Scientist: The target is a DUF3806 domain-containing protein from Halieaceae, or possibly one domain of it: MALLLCAGWVSVPGLAEEAVAISEPSKLDLQYMEQQRQLLQELAANNLGRQFSGDRERDLDLLQTLLDRQLVRGDQVRELQAMGVIMGDLLAADLGMHWVIYEDRQGRSRALRDHDSDNYLFPITMIARRREVGNETPVVEIYRKAYDIIDASRPPERFE

The starting design is a 63-residue minibinder: QDDYVEAQDFDENLTEERVRRYIALYARRGNVRALYALYRALRAMGRREEAERAAARLRELLR

The two are predicted to dock like this:
Amino acid sequence: MALLLCAGWVSVPGLAEEAVAISEPSKLDLQYMEQQRQLLQELAANNLGRQFSGDRERDLDLLQTLLDRQLVRGDQVRELQAMGVIMGDLLAADLGMHWVIYEDRQGRSRALRDHDSDNYLFPITMIARRREVGNETPVVEIYRKAYDIIDASRPPERFE
Amino acid sequence: QDDYVEAQDFDENLTEERVRRYIALYARRGNVRALYALYRALRAMGRREEAERAAARLRELLR
């Protein structure tokens, strides 16, 4: 009750800094992510006669269409997070990032890592955390913000 | 920055301790990931009014 009534939370002295563990997705993680991809493919095929192909512009438009047509509503957490897997796949391909498991005190998260850097994206909830609370930021804008975070974290140009 | 490096906690083992941890993380960092995890945890525990307050805060941060 009182936890959410304050303008902000008081800092807690002595709270330990988080340790972070990075690992590769397990076989079960990969299977779950594939189930999430298939869920979205079936929604697109059955309702729109369309498919996710890996083409950035077409797939982002397809995600937006599913939202605009109310085929995925703001209370459909499972579908919204599956849309985050699709978005993450597009970001990974576009930026040369790879899926990892990021574990800290918040728990275990599926993330994209930029090579061996400490730069990560957490795409699974990017759409969900907006749509679940009525924020209708366009999918392409969410994608661009994520892209820009990683792009800004890199040297101006990469050489071999 | 913090908006996109944070992850949702998809933890099915929700307890009062988890809620307190998410509150502490949010208070320390003010990050969207911690707040979203708190929102999801409150929803899962049926703490409806607290979940709605977390949702209102998420709307503000996600502008």

Where does it sit?

Colleague: Against a target surface that includes helical residues V77, Q81, A128, R129, R130, E132 and V133, strand residue D104, and loop residues Q106, F122 and T125. All structures and binding outcomes here are computed, not measured. Each trial is compared with the template, the best design so far.

Scientist: The first trial is A54W. The binder's A54, in helix 3, has no steady target contact. Is predicted binding tighter, looser or the same?

Colleague: Looser. Tryptophan finds no steady partner either. The pose shifts, with the binder's D3 pairing with target R110, so the added bulk may disturb the fit.

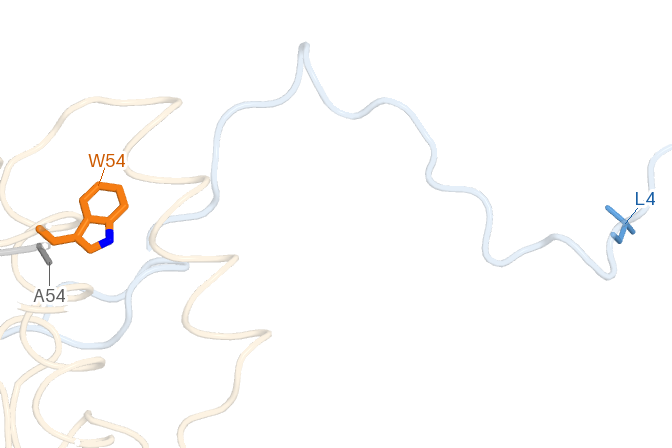
A54W near target L4, with the old side chain gray, the new one orange and target residues blue. Here and below, any dashes link polar atoms that lie close in one sampled model; only those that persist from model to model count as bonds in the text.

Scientist: Y22F changes a helix 1 tyrosine that rests against target Q106. Which way does predicted binding move?

Colleague: Neither way, appreciably. Phenylalanine still lies against Q106, suggesting that the hydroxyl is dispensable.

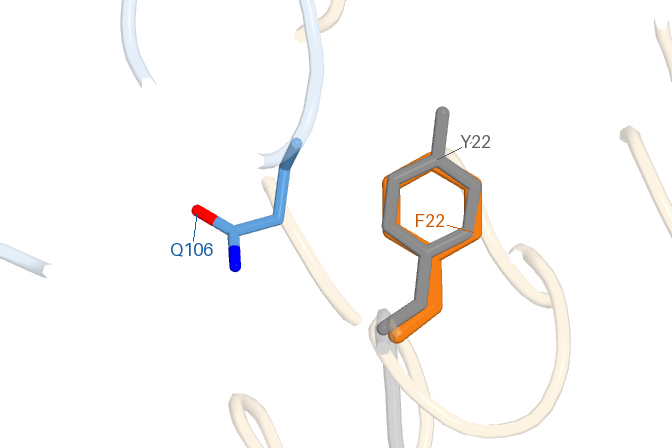
Y22F beside target Q106.

Scientist: The binder's loop residue D9 only grazes target R108. What happens to predicted affinity with D9E?

Colleague: It holds about steady. The longer acid has no lasting contact, so that faint touch probably matters little.

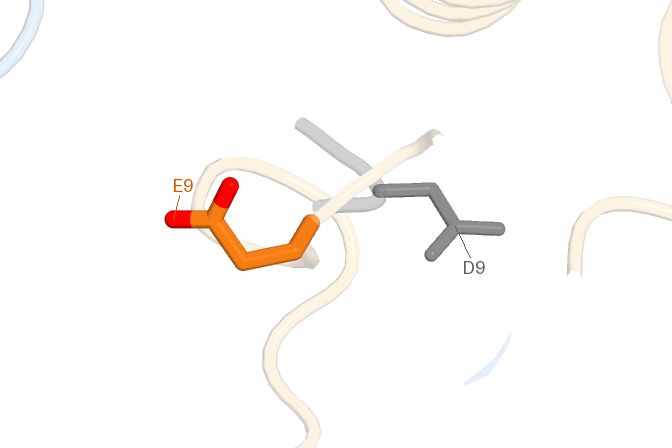
D9E, with no target residue close enough to draw.

Scientist: N31, in a binder loop, has no regular partner on the target. Is N31E expected to hurt binding?

Colleague: Yes, it likely does. Glutamate merely brushes target Q106 as the pose shifts. The contacts don't explain the loss.

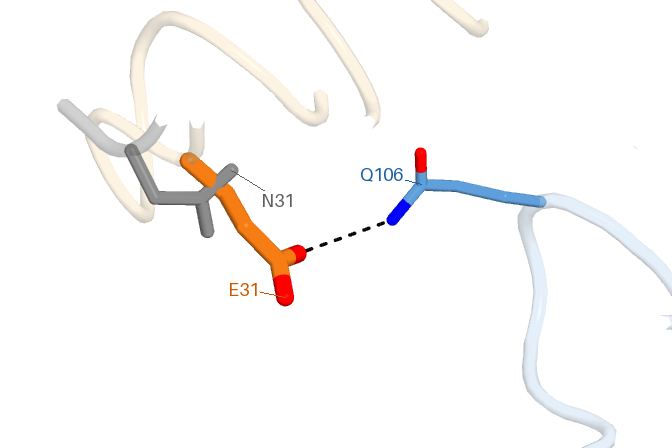
N31E near target Q106.

Scientist: Y39M replaces a helix 2 ring that leans on target E132. What is the predicted verdict?

Colleague: About the same. Methionine leans on target V133 instead, and the binder's R43 hydrogen-bonds to the backbone of E132. The new contacts may offset the lost one.

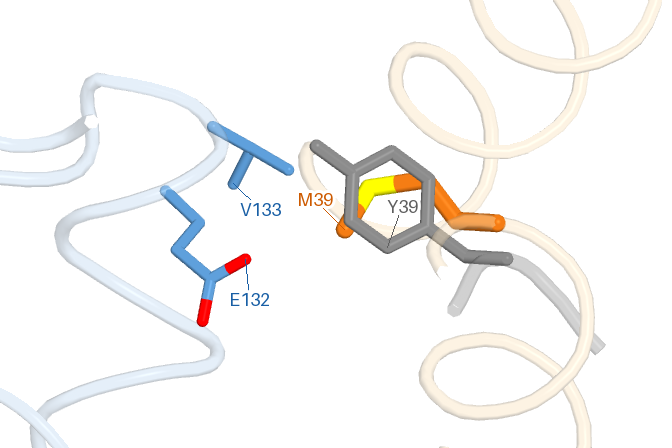
Y39M with target E132 and V133.

Scientist: Y4, in the binder's N-terminal loop, makes no consistent target contact. Does Y4R send predicted binding up or down?

Colleague: Down. The pose shifts, but arginine makes no consistent contact either, leaving the cause unclear.

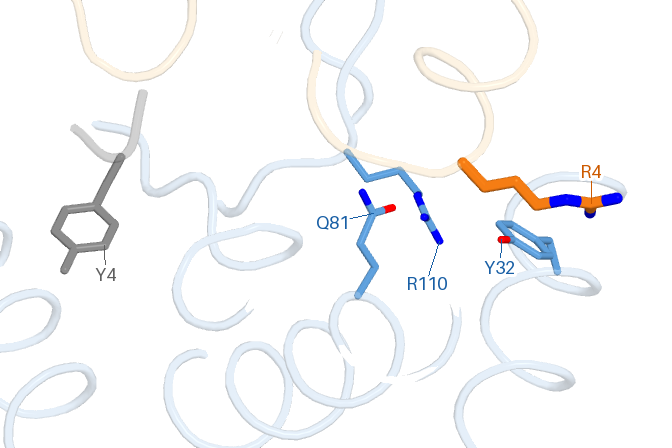
Y4R near target Y32, Q81 and R110.

Scientist: In binder helix 1, R28 sits against target L15. How does modelled affinity respond to R28A?

Colleague: It hardly changes. Alanine loses that contact, which suggests L15 contributes little.

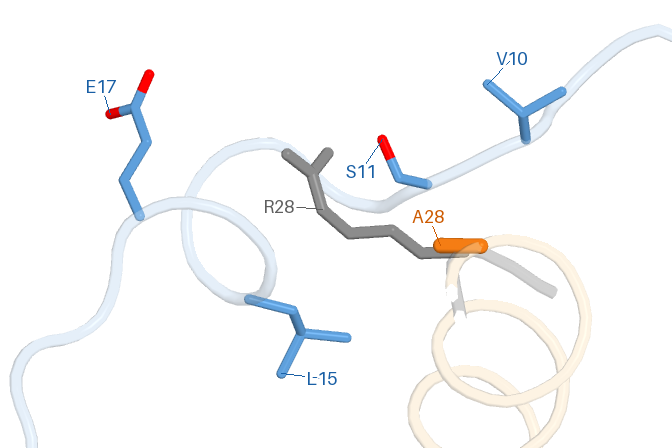
R28A near target V10, S11, L15 and E17.

Scientist: Y36, in binder helix 2, nestles against target T125, A128, R129 and E132, and hydrogen-bonds to Q81 and E132. Would Y36Q harm the predicted interaction?

Colleague: Yes. The binder adopts a different pose, with glutamine hydrogen-bonding to the backbone of target G14. Glutamine can form hydrogen bonds but lacks the broad ring that probably anchors helix 2 in its site.

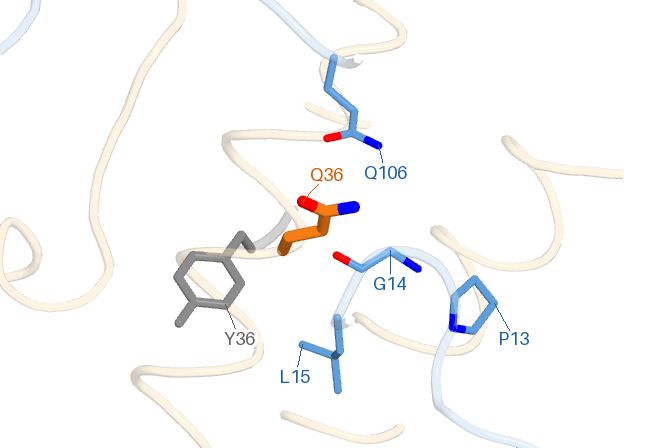
Y36Q with target P13, G14, L15 and Q106.

Scientist: R21F alters a helix 1 arginine that hydrogen-bonds to the backbone of target R105. Tighter, looser or unchanged in the prediction?

Colleague: Looser. Phenylalanine settles against target R105 and Q106, but its ring cannot donate that hydrogen bond. Packing seems a poor substitute on this polar patch.

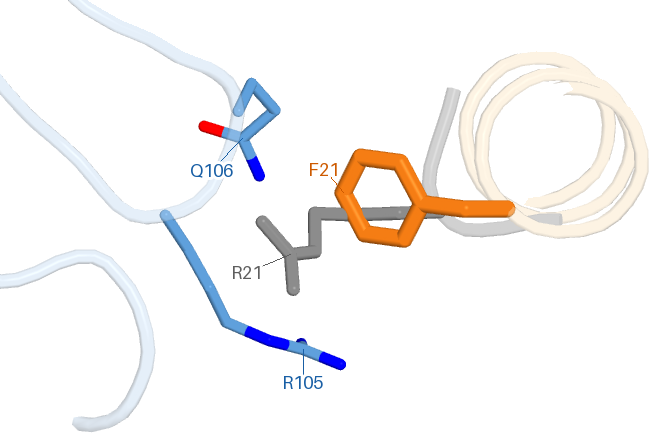
R21F against target R105 and Q106.

Scientist: Y4G returns to the loop tyrosine with no steady contact. In which direction does computed binding go?

Colleague: Downward. Glycine's backbone hydrogen-bonds to target S109, and the binder's D2 pairs with target R129, while its L62 loses contact with that arginine. Since both replacements at position 4 fare worse, tyrosine may help position the loop.

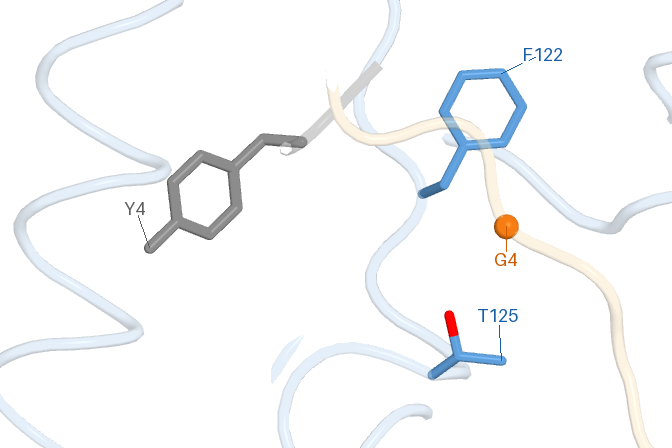
Y4G near target F122 and T125.

Scientist: E6, in the same loop, also lacks a stable contact. What does E6V do to predicted affinity?

Colleague: It stays roughly level. Valine just skims target Y32, and the shifted pose brings the binder's R21 near the like-charged target R105. Neither appears to count for much.

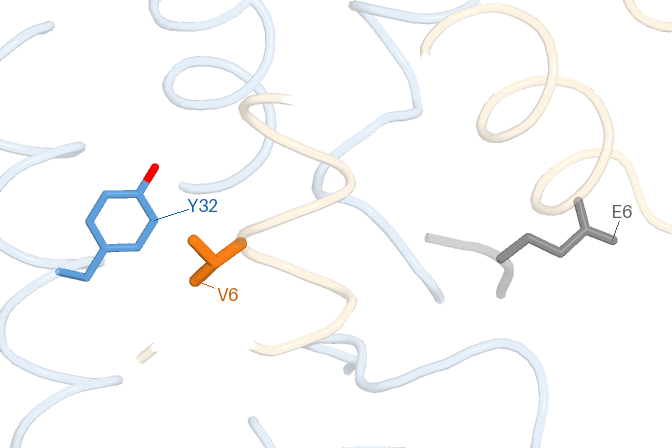
E6V near target Y32.

Scientist: R33, in binder helix 2, forms a salt bridge with target D104 and lies against F122. Is R33A predicted to hurt?

Colleague: Yes. Alanine holds on to neither. The binder's Y4 moves in on target Y102, D104 and F122, but apparently cannot make up for the long, charged side chain.

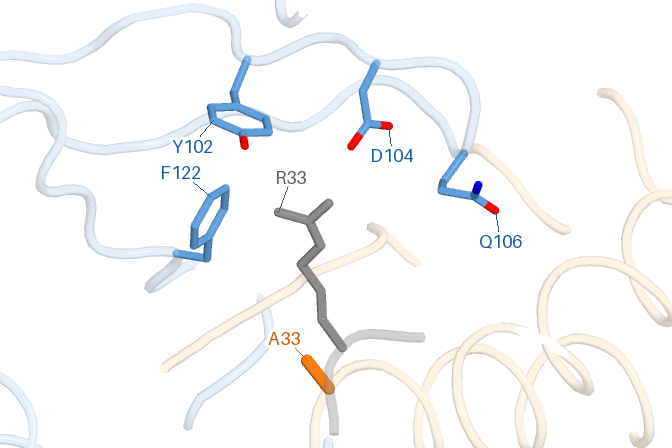
R33A with target Y102, D104, Q106 and F122.

Scientist: R40, further along helix 2, rests on target V77 and forms a salt bridge with E132. What is the computed verdict on R40N?

Colleague: Looser binding, in a different pose. Asparagine scarcely reaches E132. It probably lacks both the length to cover V77 and the charge to hold the glutamate.

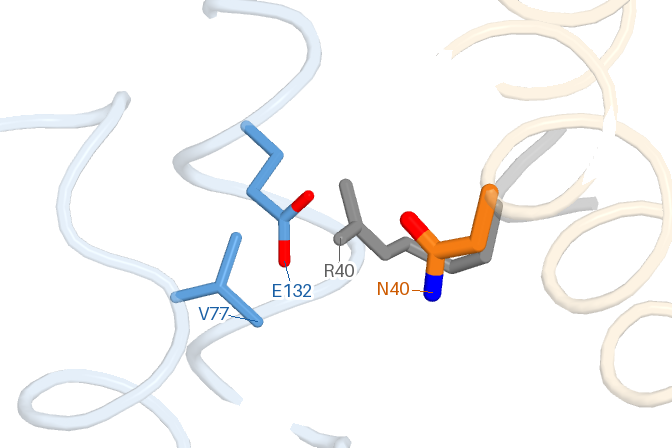
R40N with target V77 and E132.

Scientist: L62, at the end of binder helix 3, lies against target R129 and R130. Which way does L62E take predicted binding?

Colleague: Upward, and this becomes the template. Glutamate keeps the packing, forms salt bridges with both arginines and makes a backbone hydrogen bond to target N135. Matching this positive patch likely explains the gain, though the pose also shifts, pairing the binder's D3 with target R108 and laying its Y4 against target D29 and Y32.

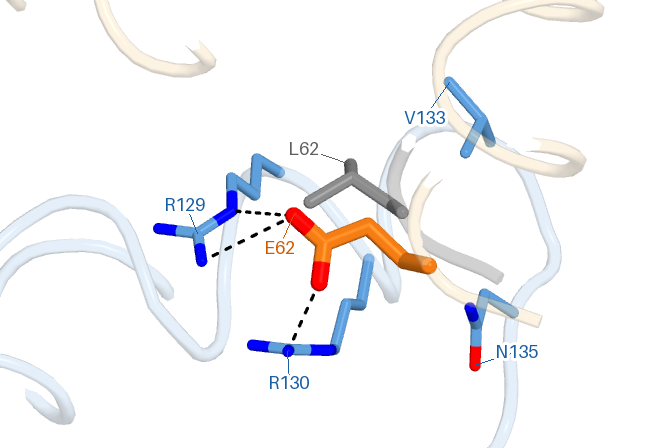
L62E with target R129, R130, V133 and N135.

Scientist: On that template, N13P changes a loop residue with no lasting target contact. What happens to expected affinity?

Colleague: It holds about steady, so the mutation isn't kept. Proline makes no lasting contact either. The binder's R43 gains a salt bridge with target E132 while its Y22 leaves Q106, changes that may cancel out.

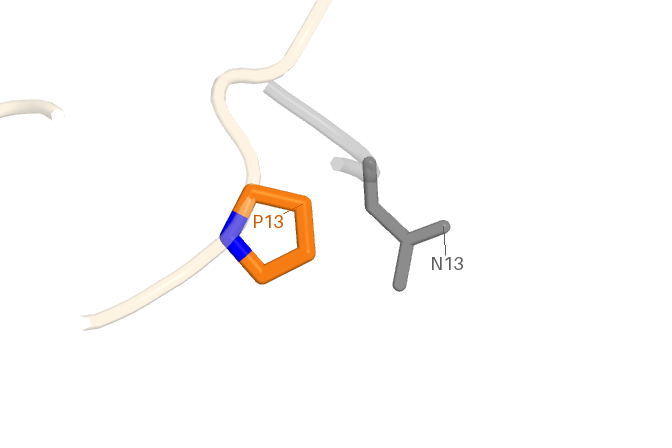
N13P, with no target residue within drawing range.

Scientist: R20E reverses a charge in helix 1, where the arginine has no steady target partner. Is it expected to hurt binding?

Colleague: No, it should help, and it joins L62E in the template. Glutamate has no steady partner either, and the shifted pose loses the contacts of binder D3 with target R108 and binder Y4 with target D29. That doesn't explain the gain. A more negative binder might suit this arginine-rich site, but that is conjecture.

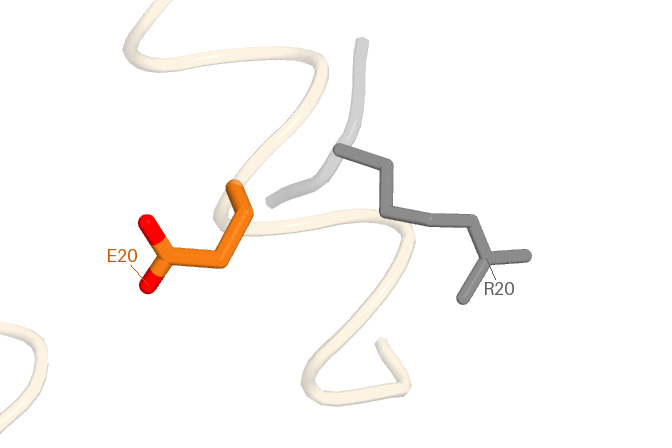
R20E, with no target residue near enough to show.

Scientist: A7F enlarges a binder loop residue that has no regular target contact. Is modelled binding tighter, looser or the same?

Colleague: Looser. Phenylalanine finds no regular partner, although contacts appear elsewhere, including binder E6 against target I124. As with A54W, extra bulk may simply unsettle the pose.

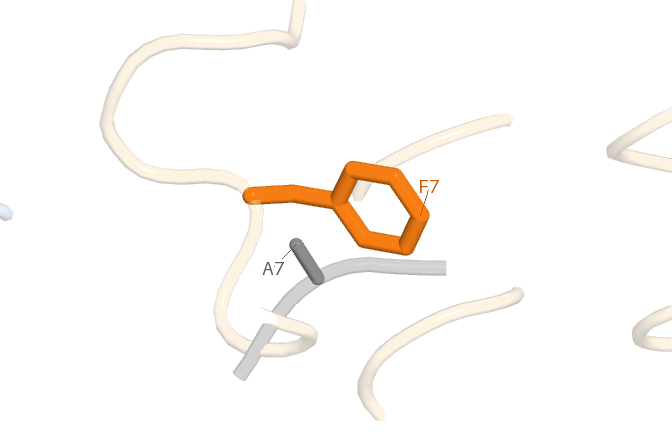
A7F, with no target residue close enough to appear.

Scientist: In the template, the binder's loop residue Q8 rests against target Q106. Does Q8E move predicted binding up or down?

Colleague: Down. Glutamate forms a salt bridge with target R78 instead, perhaps drawing the loop away from a better position.

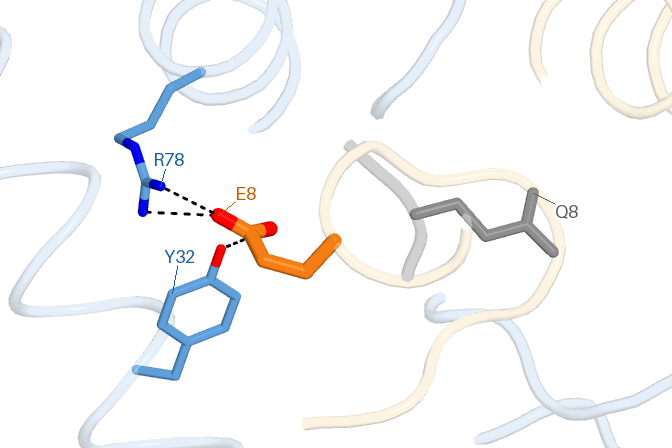
Q8E with target Y32 and R78.

Scientist: Which design comes out best overall?

Colleague: The one carrying L62E and R20E. Its predicted binding is far better than the starting design's, and its interface is modelled with confidence: QDDYVEAQDFDENLTEERVERYIALYARRGNVRALYALYRALRAMGRREEAERAAARLRELER

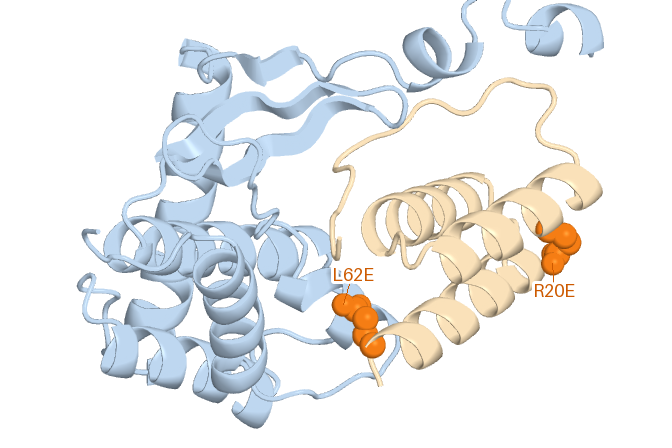
The final complex, with the target pale blue, the binder pale orange and the side chains that differ from the start as orange spheres.

Scientist: So what does this target want from a binder?

Colleague: The predictions favor an interface carried by binder helices 2 and 3. Position 36 suits a tyrosine, spreading over target T125, A128, R129 and E132 and hydrogen-bonding to E132. Position 40 suits an arginine that spans target V77 and E132. Arginine is also favored at 33, though in the final model it rests on target F122 without the D104 salt bridge. Position 62 prefers glutamate to leucine against target R129 and R130.

Around those anchors, the binder's V32 lies on target R129, and its A55, L58 and R59 gather around V133, though none of these is tested by mutation. Position 39 accepts tyrosine or methionine. Outside that core, the predictions favor glutamate at 20 and keeping Y4, Q8, R21 and N31.

They argue against shortening the side chains at 33, 36 and 40, and against large rings at 7 and 54, where they find no partner. Acids need careful placement: glutamate improves predicted binding at 20 and 62 but weakens it at 8 and 31.